The target was a DUF2511 domain-containing protein from Pseudomonas sp. 57B-090624.

Target sequence: MCSGGEEGSTPQGQAVSQSEYGEKWPFTVAQGSVRCEGASWVVFEADGVAYAVNGSARTVAKTYGWAEIDPIWRDDPAAQGTGTTWKVSVSPIIERGLKLCVQ

Starting minibinder sequence: QSNKERARLVIRKIIKRADSAEKYMEDNEFLKFMKKFLKEADSASKFEAFLRLVERRVKVAIPSDREVWKKIAKEVKELVEIQKRVDAENQ

Folding the sequences together gives this model.
Amino acid sequence: MCSGGEEGSTPQGQAVSQSEYGEKWPFTVAQGSVRCEGASWVVFEADGVAYAVNGSARTVAKTYGWAEIDPIWRDDPAAQGTGTTWKVSVSPIIERGLKLCVQ
Amino acid sequence: QSNKERARLVIRKIIKRADSAEKYMEDNEFLKFMKKFLKEADSASKFEAFLRLVERRVKVAIPSDREVWKKIAKEVKELVEIQKRVDAENQ
């Protein structure tokens, strides 16, 4: 039995994937982990790279070495015909990450 | 006073709302794309398509962001109606 180490040390975050989120999945990579740093900083990690996901995390991303999500941020196919590129909302991932924040 | 001018005023209202909200919204990068779209779009059909995207944002928004998207959706609905009149005047 794992003596609570995984749950008590979930600083690695929680696994998330395209198969879980379907069309709401905002990234071009198929899976990764989401975590909360500090009080409200949502970070997504994939392929060894940590990304700042929400506005709060982006304000400190340079200090903590978190990348911008732009290179892995999926274009919304429902936005075709509007004359510009629209990205899939990261809000479902933000919501998931905020639930992991320590009080 | 003209319908074209009225549409531009509503667009400015939406952009000002987006600029103010950017400071506190968590899913705020989408606002950059929205502002670019609003500066470039010129037809009711484009604004109708945009409205559908904003309505999708309302549905998925985290609670703290949701009221901003609802207000934007209402303003875009107004913009669609004004732009329909502009389009009709240009026929």
């Amino acid at each position: 039995m794992c003596s609570g180490g995984e749950e008590g040390s979930t600083p690695q975050g929680q696994a998330v994937s395209q198969s879980e989120y379907g069309e709401k999945w905002p990234f071009t990579v198929a899976q990764g982990s989401v975590r909360c740093e500090g009080a409200s900083w949502v970070v997504f990690e994939a392929d060894g790279v940590a990304y700042a996901v929400n506005g709060s995390a982006r304000t400190v991303a340079k200090t903590y070495g978190w990348a911008e999500i732009d290179p892995i941020w999926r274009d919304d196919p429902a936005a075709q015909g509007t004359g510009t590129t629209w990205k899939v909302s990261v809000s479902p991932i933000i919501e998931r990450g905020l639930k992991l924040c320590v009080q | 006073q003209s319908n074209k001018e009225r549409a531009r005023l509503v667009i400015r209202k939406i952009i000002k709302r987006a600029d103010s909200a950017e400071k506190y919204m968590e899913d705020n990068e989408f606002l950059k794309f929205m502002k670019k779209f609003l500066k470039e779009a010129d037809s009711a059909s484009k604004f109708e398509a945009f409205l559908r995207l904003v309505e999708r944002r309302v549905k998925v928004a985290i609670p703290s962001d949701r009221e901003v998207w609802k207000k934007i959706a209402k303003e875009v609905k107004e913009l669609v109606e004004i732009q329909k009149r502009v389009d009709a005047e240009n026929q």

All structures and binding effects described here were computed rather than measured.

## Design 1: V60D

The edit V60D replaced a valine in the binder's third helix that only grazed the target's Lys24, Ser89 and Ser91. Predicted binding moved neither up nor down, and the starting design was kept. The aspartate formed a salt bridge with Lys24, but this charge pair at the rim of the interface brought no evident benefit.

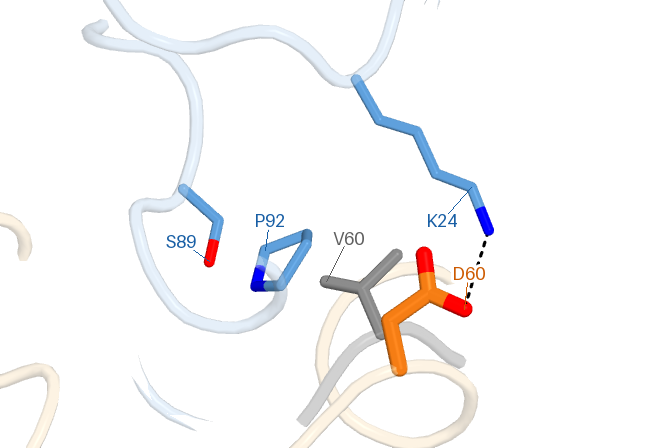
V60D beside target Lys24, Ser89 and Pro92, with the old side chain in gray, the new one in orange and target residues in blue. The close-ups each come from a single predicted structure, whose polar contacts are dashed; the text follows the consensus of the predictions, so the two can differ.

## Design 2: R57K

Arg57, in the same helix, hydrogen-bonded to the backbone of the target's Lys87 and rested against Ser89. Carrying R57K, the modelled complex appeared far less stable than with the starting design. No reliable binding arrangement emerged. Lysine preserves the charge, so the position probably depended on arginine's reach or its flat, hydrogen-bonding guanidinium group.

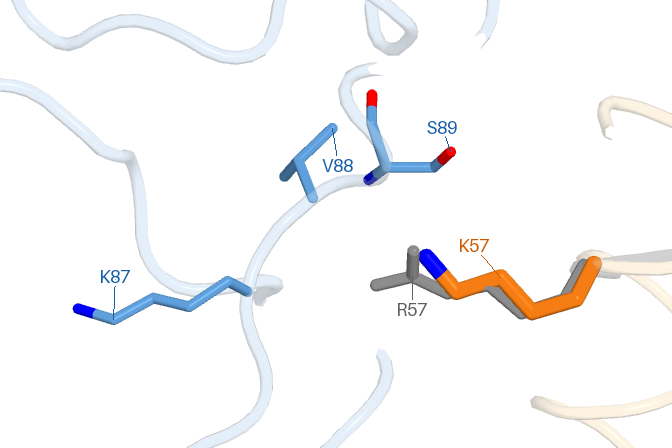
R57K laid onto the earlier design's pose, near target Lys87, Val88 and Ser89.

## Design 3: E26D

E26D shortened a binder loop residue that hydrogen-bonded to the target's Asn54, Gly55 and Ser56 and lay against Ile94. The variant was predicted to be a weaker binder than the starting design. Its placement on the target was uncertain. With one methylene fewer, aspartate may have been unable to span the polar partners and Ile94 together.

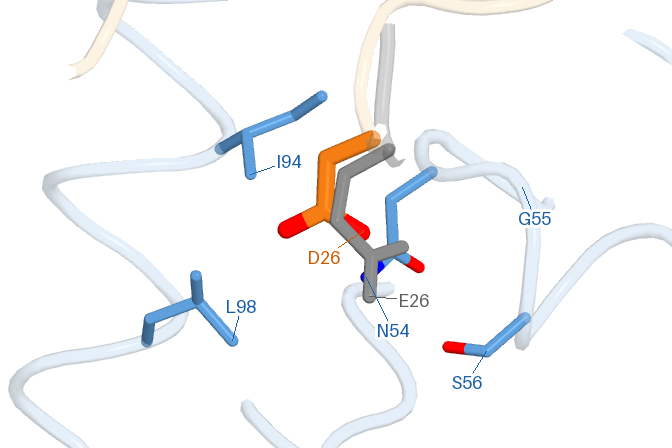
E26D with target Asn54, Gly55, Ser56 and Ile94.

## Design 4: V60N

V60N put a neutral amide in place of the valine that skimmed the target's Lys24, Ser89 and Ser91. The direction of predicted binding was downward. Asparagine retained only a faint contact with Ser91. It may have surrendered a little nonpolar surface without compensation, although such marginal contacts explain the loss poorly.

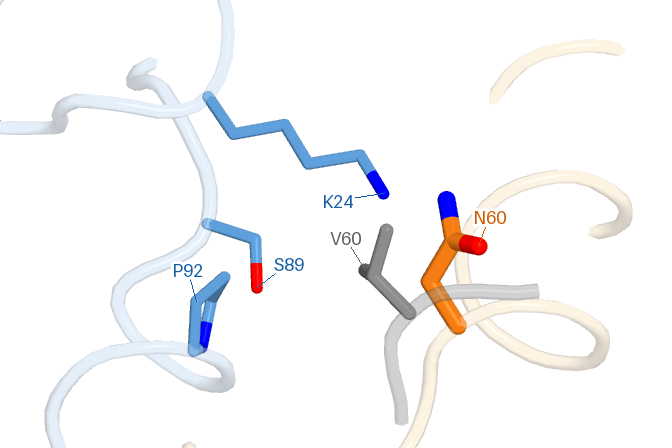
V60N near target Lys24, Ser89 and Pro92.

## Design 5: R57M

R57M substituted a long, uncharged side chain for the arginine that engaged the target's Lys87 backbone and Ser89. With this edit, the computed complex appeared much less stable than the starting one. The binder could not be placed with confidence. Methionine cannot donate a side-chain hydrogen bond, which suggested that length and packing alone were insufficient.

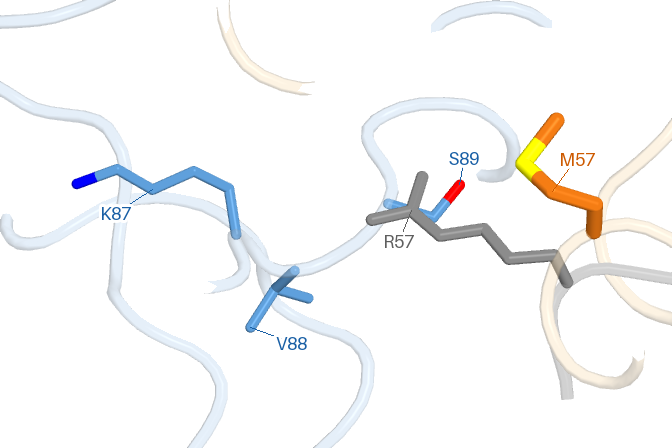
R57M superimposed on the earlier design's pose, beside target Lys87, Val88 and Ser89.

## Design 6: N28D and R56P

N28D altered a second-helix residue that hydrogen-bonded to the target's Arg58, while R56P removed a third-helix arginine that formed a salt bridge with the target's Asp76. Built from the starting design, the variant was predicted to be by far the weaker binder. No dependable pose was found. Proline could both break the salt bridge and distort the helix, but neither edit was tested alone.

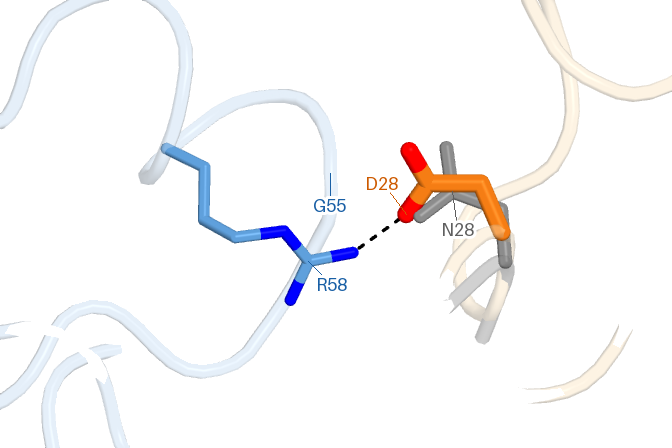
N28D with target Gly55 and Arg58.

## Design 7: K46Q

K46Q changed a lysine in the binder's third helix that had no consistent contact with the target. Predicted binding moved upward, and this became the best design so far. The glutamine brushed the target's Thr82. A neutral side chain may sit more comfortably beside that loop, though so light a contact did not fully account for the gain.

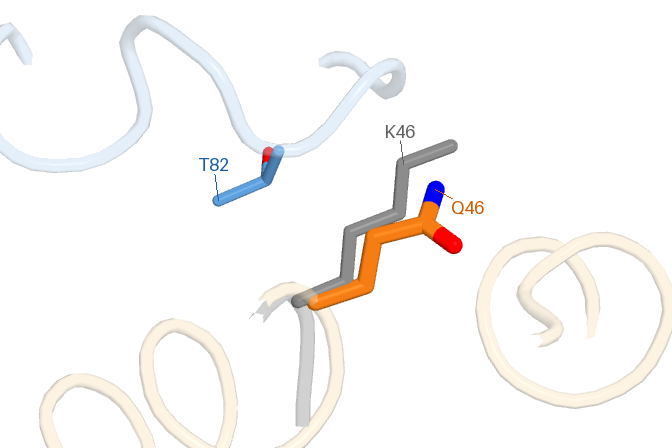
K46Q next to target Thr82.

## Design 8: E26P and V60A

E26P replaced the glutamate that engaged the target's Asn54, Gly55, Ser56 and Ile94, and V60A trimmed the valine near Ser89 and Ser91. Carrying both, the modelled complex appeared far less stable than with the best design so far. The binder had no well-defined position. Proline lacks both a polar side chain and a backbone NH, making it the likelier cause, but the edits were not separated.

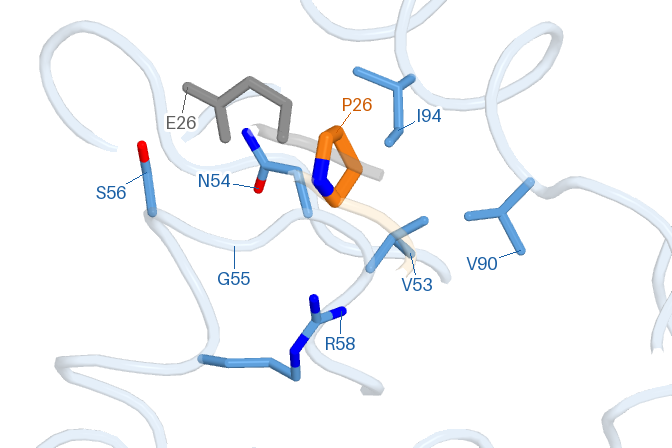
E26P laid onto the earlier design's pose, among target Asn54, Gly55, Ser56 and Ile94.

## Design 9: F37H and I62L

Phe37, in the binder's second helix, lay against the target's Thr84, and the loop residue Ile62 against Ser91, Ile94 and Glu95. The F37H and I62L variant was predicted to bind more weakly than the best design so far. His37 touched Thr84 and Trp86, whereas Leu62 kept Ile94 and Glu95 but lost Ser91. The binder's Glu26 also lost its hydrogen bond to the Ser56 backbone. Either the more polar ring or the shifted branching could have been responsible.

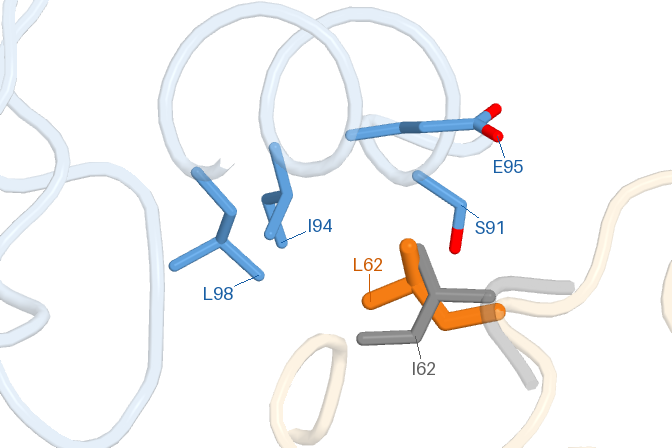
I62L against target Ser91, Ile94, Glu95 and Leu98.

## Design 10: V60D

V60D was repeated, now alongside K46Q, where the valine lightly touched the target's Ser89 and Ser91. This time the predicted change in binding was downward. The aspartate merely grazed Ser91 and formed no salt bridge with Lys24. That pairing was apparently too fragile to offset the cost of placing a charge here reliably.

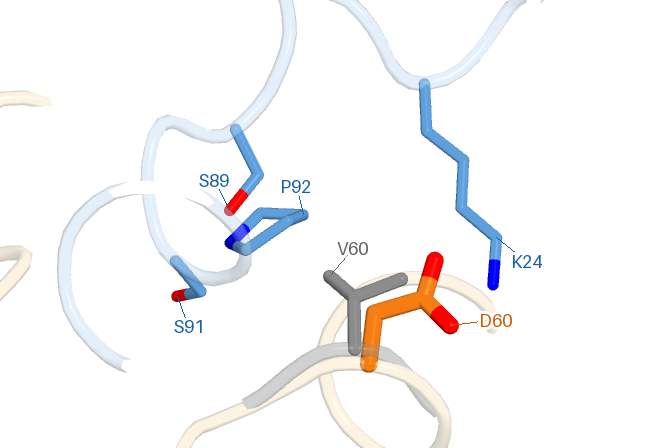
V60D near target Lys24, Ser89, Ser91 and Pro92.

## Design 11: F33Q

Phe33, in the binder's second helix, rested on the target's Trp73 and Lys87. Carrying F33Q, the computed complex appeared far more stable, and the variant became the best design so far.

The glutamine hydrogen-bonded to the backbone of the target's Thr85 and lay against Trp86. The binder's Gln46 gained a hydrogen bond to the Thr82 backbone and its Ala49 met Gly81, while its Glu26 lost hydrogen bonds to Gly55 and Ser56. An amide can satisfy exposed backbone groups as a phenyl ring cannot, and this probably seated the binder more closely against the target's loop.

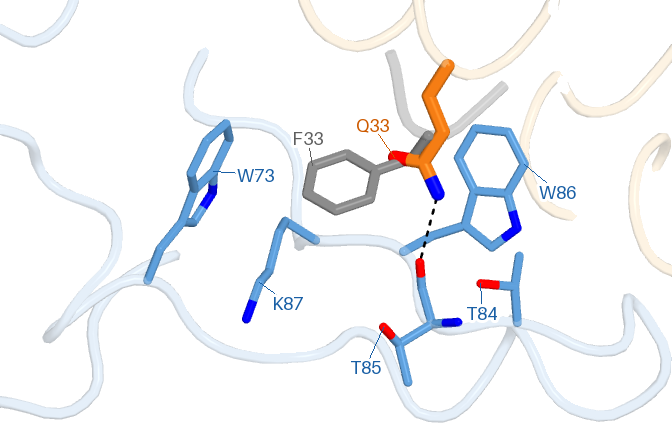
F33Q with target Trp73, Thr85, Trp86 and Lys87.

## Design 12: R57H

R57H was built on the design holding K46Q and F33Q, in which Arg57 still contacted the target's Lys87 backbone and Ser89. It was predicted to be much the weaker binder. Histidine only skimmed Ser89 and Ser91, and the binder's Gln33 lost its bond to Thr85. New hydrogen bonds from the binder's Glu26 and Asp27 did not compensate. The ring was probably too short to reach Lys87.

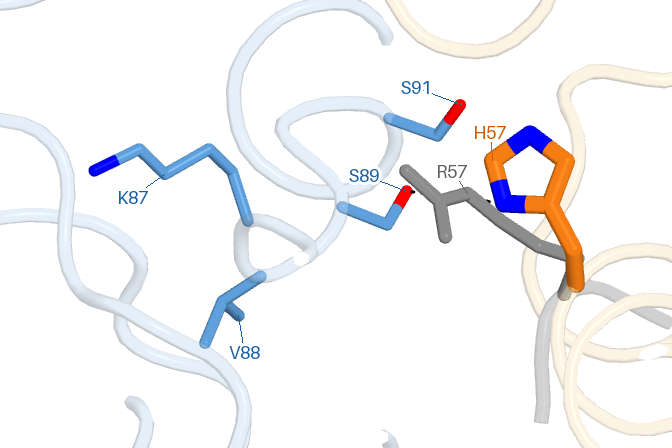
R57H beside target Lys87, Ser89 and Ser91.

## Design 13: F50V and V60D

F50V shrank a third-helix residue that lay on the target's Trp86, and V60D replaced the valine, which now rested against the target's Lys24 and Pro92. Predicted binding fell sharply. No convincing arrangement of the complex was obtained. V60D alone had been neutral or less damaging in earlier backgrounds, so poorer coverage of Trp86 plausibly contributed, although F50V was not isolated.

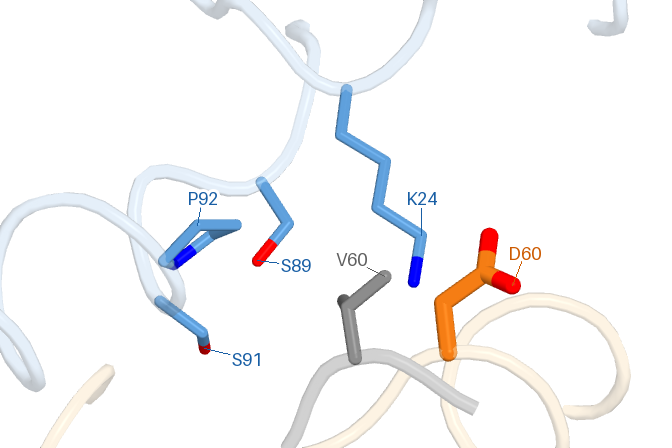
V60D with target Lys24, Ser89, Ser91 and Pro92.

## Design 14: Q46H

Q46H replaced the glutamine that hydrogen-bonded to the backbone of the target's Thr82. The modelled complex appeared about as stable as with the best design so far, which was retained. Histidine leaned on Thr82 without that bond, and the binder's Arg56 lost contact with the target's Ala78. The hydrogen bond thus seemed replaceable by packing from another largely neutral residue.

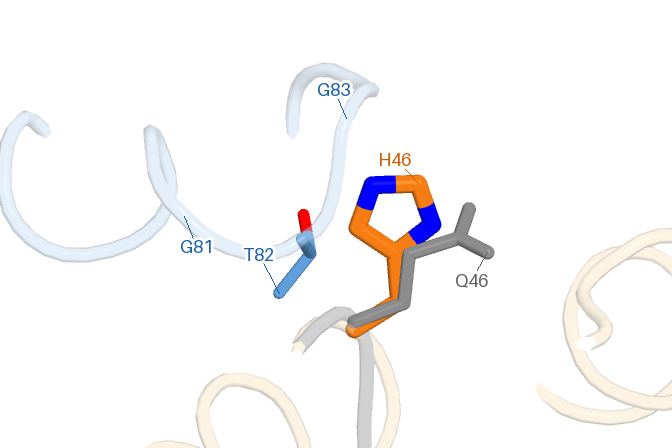
Q46H near target Gly81, Thr82 and Gly83.

## Design 15: F50L

F50L exchanged the phenyl ring lying on the target's Trp86 for an aliphatic side chain. The variant was predicted to bind neither more nor less strongly, and was not carried forward. Leucine maintained the Trp86 contact. The binder's Glu26 regained hydrogen bonds to Gly55 and Ser56, while its Gln46 lost the one to Thr82. Sufficient hydrophobic bulk, more than aromaticity, seemed to matter here.

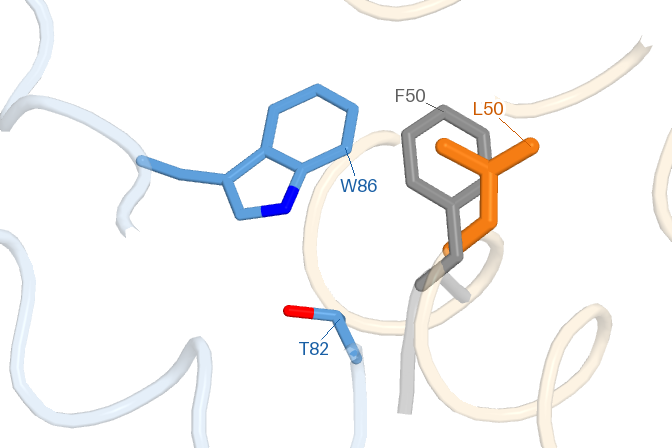
F50L with target Thr82 and Trp86.

## Design 16: R57N

R57N placed a short amide where arginine reached the target's Lys87 backbone and Ser89. The predicted trend in binding was steeply downward. Asparagine scarcely met Ser89, and the binder's Gln33 again lost its bond to Thr85, while its Glu26 and Asp27 gained hydrogen bonds. As with histidine, losing the Lys87 anchor appeared to loosen the neighbouring hold on the target's loop.

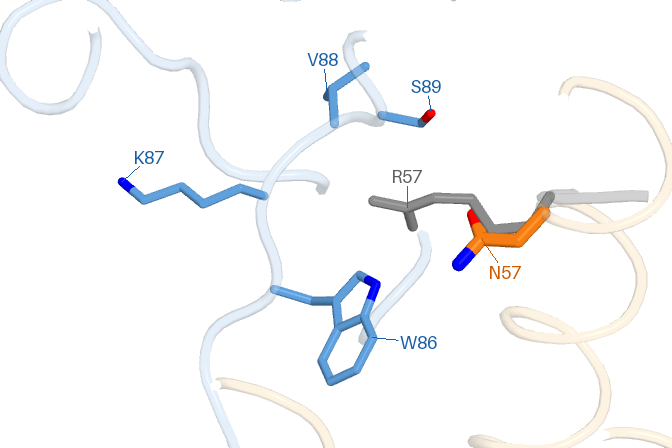
R57N beside target Trp86, Lys87, Val88 and Ser89.

## Design 17: E26Q and W69Y

E26Q neutralized the glutamate that contacted the target's Asn54, Gly55 and Ile94, and W69Y changed a fourth-helix residue with no persistent target contact. Carrying both, the computed complex appeared more stable, and this became the best design so far.

Gln26 kept the hydrogen bond to Asn54, made a backbone-to-backbone bond with Gly55 and lay against both Ile94 and Leu98. Tyr69 still made no lasting contact, and the binder's Leu53 lost touch with the target's Ala78. Glutamine retains the length that aspartate lacked and may suit the nonpolar neighbours better than a charge, but an indirect contribution from W69Y could not be excluded.

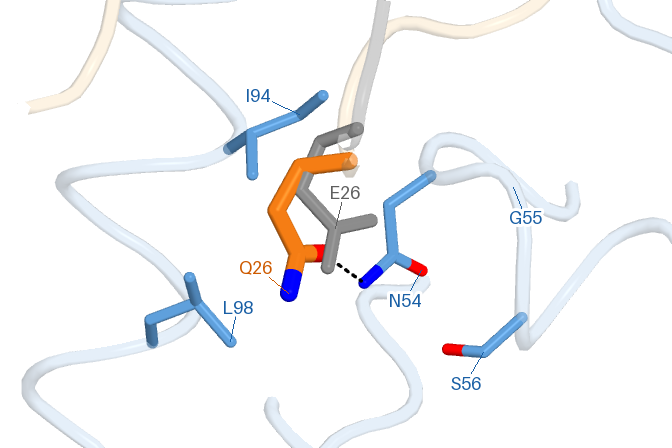
E26Q with target Asn54, Gly55, Ile94 and Leu98.

## Design 18: E29G

Glu29, in the binder's second helix, formed a salt bridge with the target's Arg58 and lay against Trp73. The E29G variant was predicted to bind more weakly than the best design so far. Only a trace of contact with Arg58 remained. The loss of charge pairing and packing probably explained this, perhaps together with glycine's poor support for a helix.

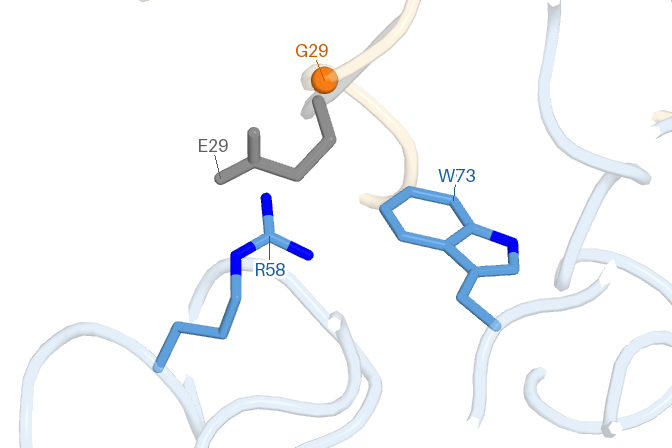
E29G near target Arg58 and Trp73.

## Design 19: E29R and V60F

E29R reversed the charge that paired with the target's Arg58 beside Trp73, and V60F enlarged the valine bordering the target's Ser89 and Ser91. Predicted binding moved downward. Arg29 kept the packing and formed salt bridges with the target's Glu68 and Asp70, but lay close to the like-charged Arg58. Phe60 rested on the target's Lys24, and the binder's Asp27 hydrogen-bonded to Ser89. Repulsion may have outweighed these additions, though either edit could have caused the decline.

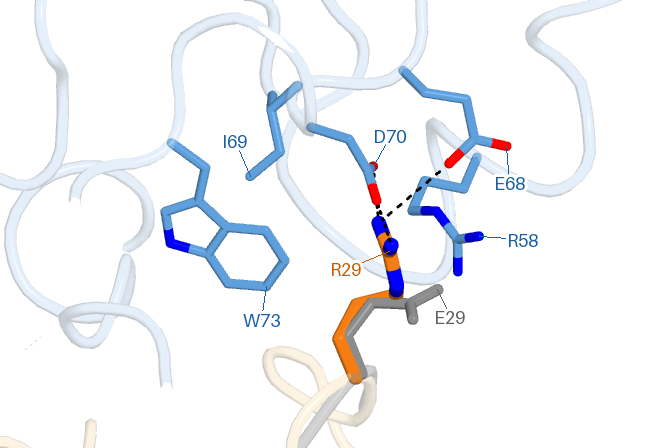
E29R among target Arg58, Glu68, Asp70 and Trp73.

## What the predictions favored

The best design overall was design 17, carrying E26Q, F33Q, K46Q and W69Y. Its interface was modelled with confidence, and its predicted binding was far better than at the start.

Final sequence: QSNKERARLVIRKIIKRADSAEKYMQDNEFLKQMKKFLKEADSASQFEAFLRLVERRVKVAIPSDREVYKKIAKEVKELVEIQKRVDAENQ

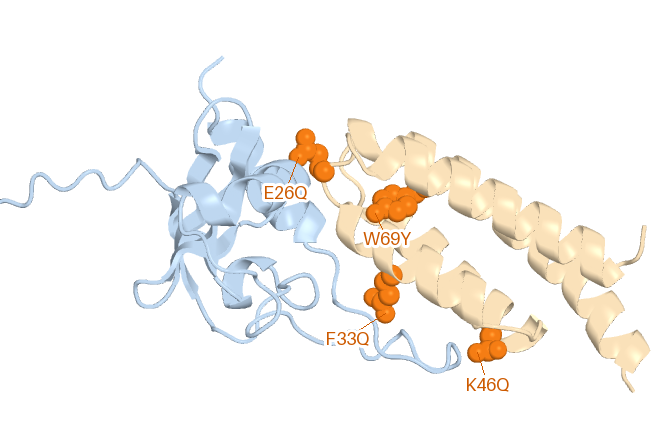
The final complex, with the target in pale blue, the binder in pale orange and side chains that differ from the start as orange spheres.

The predictions favored a binder that combined hydrophobic cover for the target's Trp86 with hydrogen bonds to the surrounding loop backbone. The binder's Phe30, Phe37, Phe50 and Leu53 supplied the cover, with leucine also tolerated at position 50. Arg57 bonded to the target's Lys87 and accepted none of the substitutes tried, while glutamine at position 33, bonding to Thr85, gave the largest gain. At position 46, glutamine or histidine suited the target's Thr82.

Around this core, the predictions favored a long polar residue at binder position 26, facing the target's Asn54 and Ile94, and glutamate at position 29, opposite Arg58. The binder's Arg56 paired with the target's Asp76, and its Ile62 lay against Ser91 and Glu95, although neither was varied alone. No replacement improved on the binder's Val60. The changes to avoid were replacing Arg57, shortening position 26 and removing the side chain at 29. On the weaker evidence of paired edits, the predictions also disfavored proline at 26 or 56, valine at 50 and a positive charge facing the target's Arg58.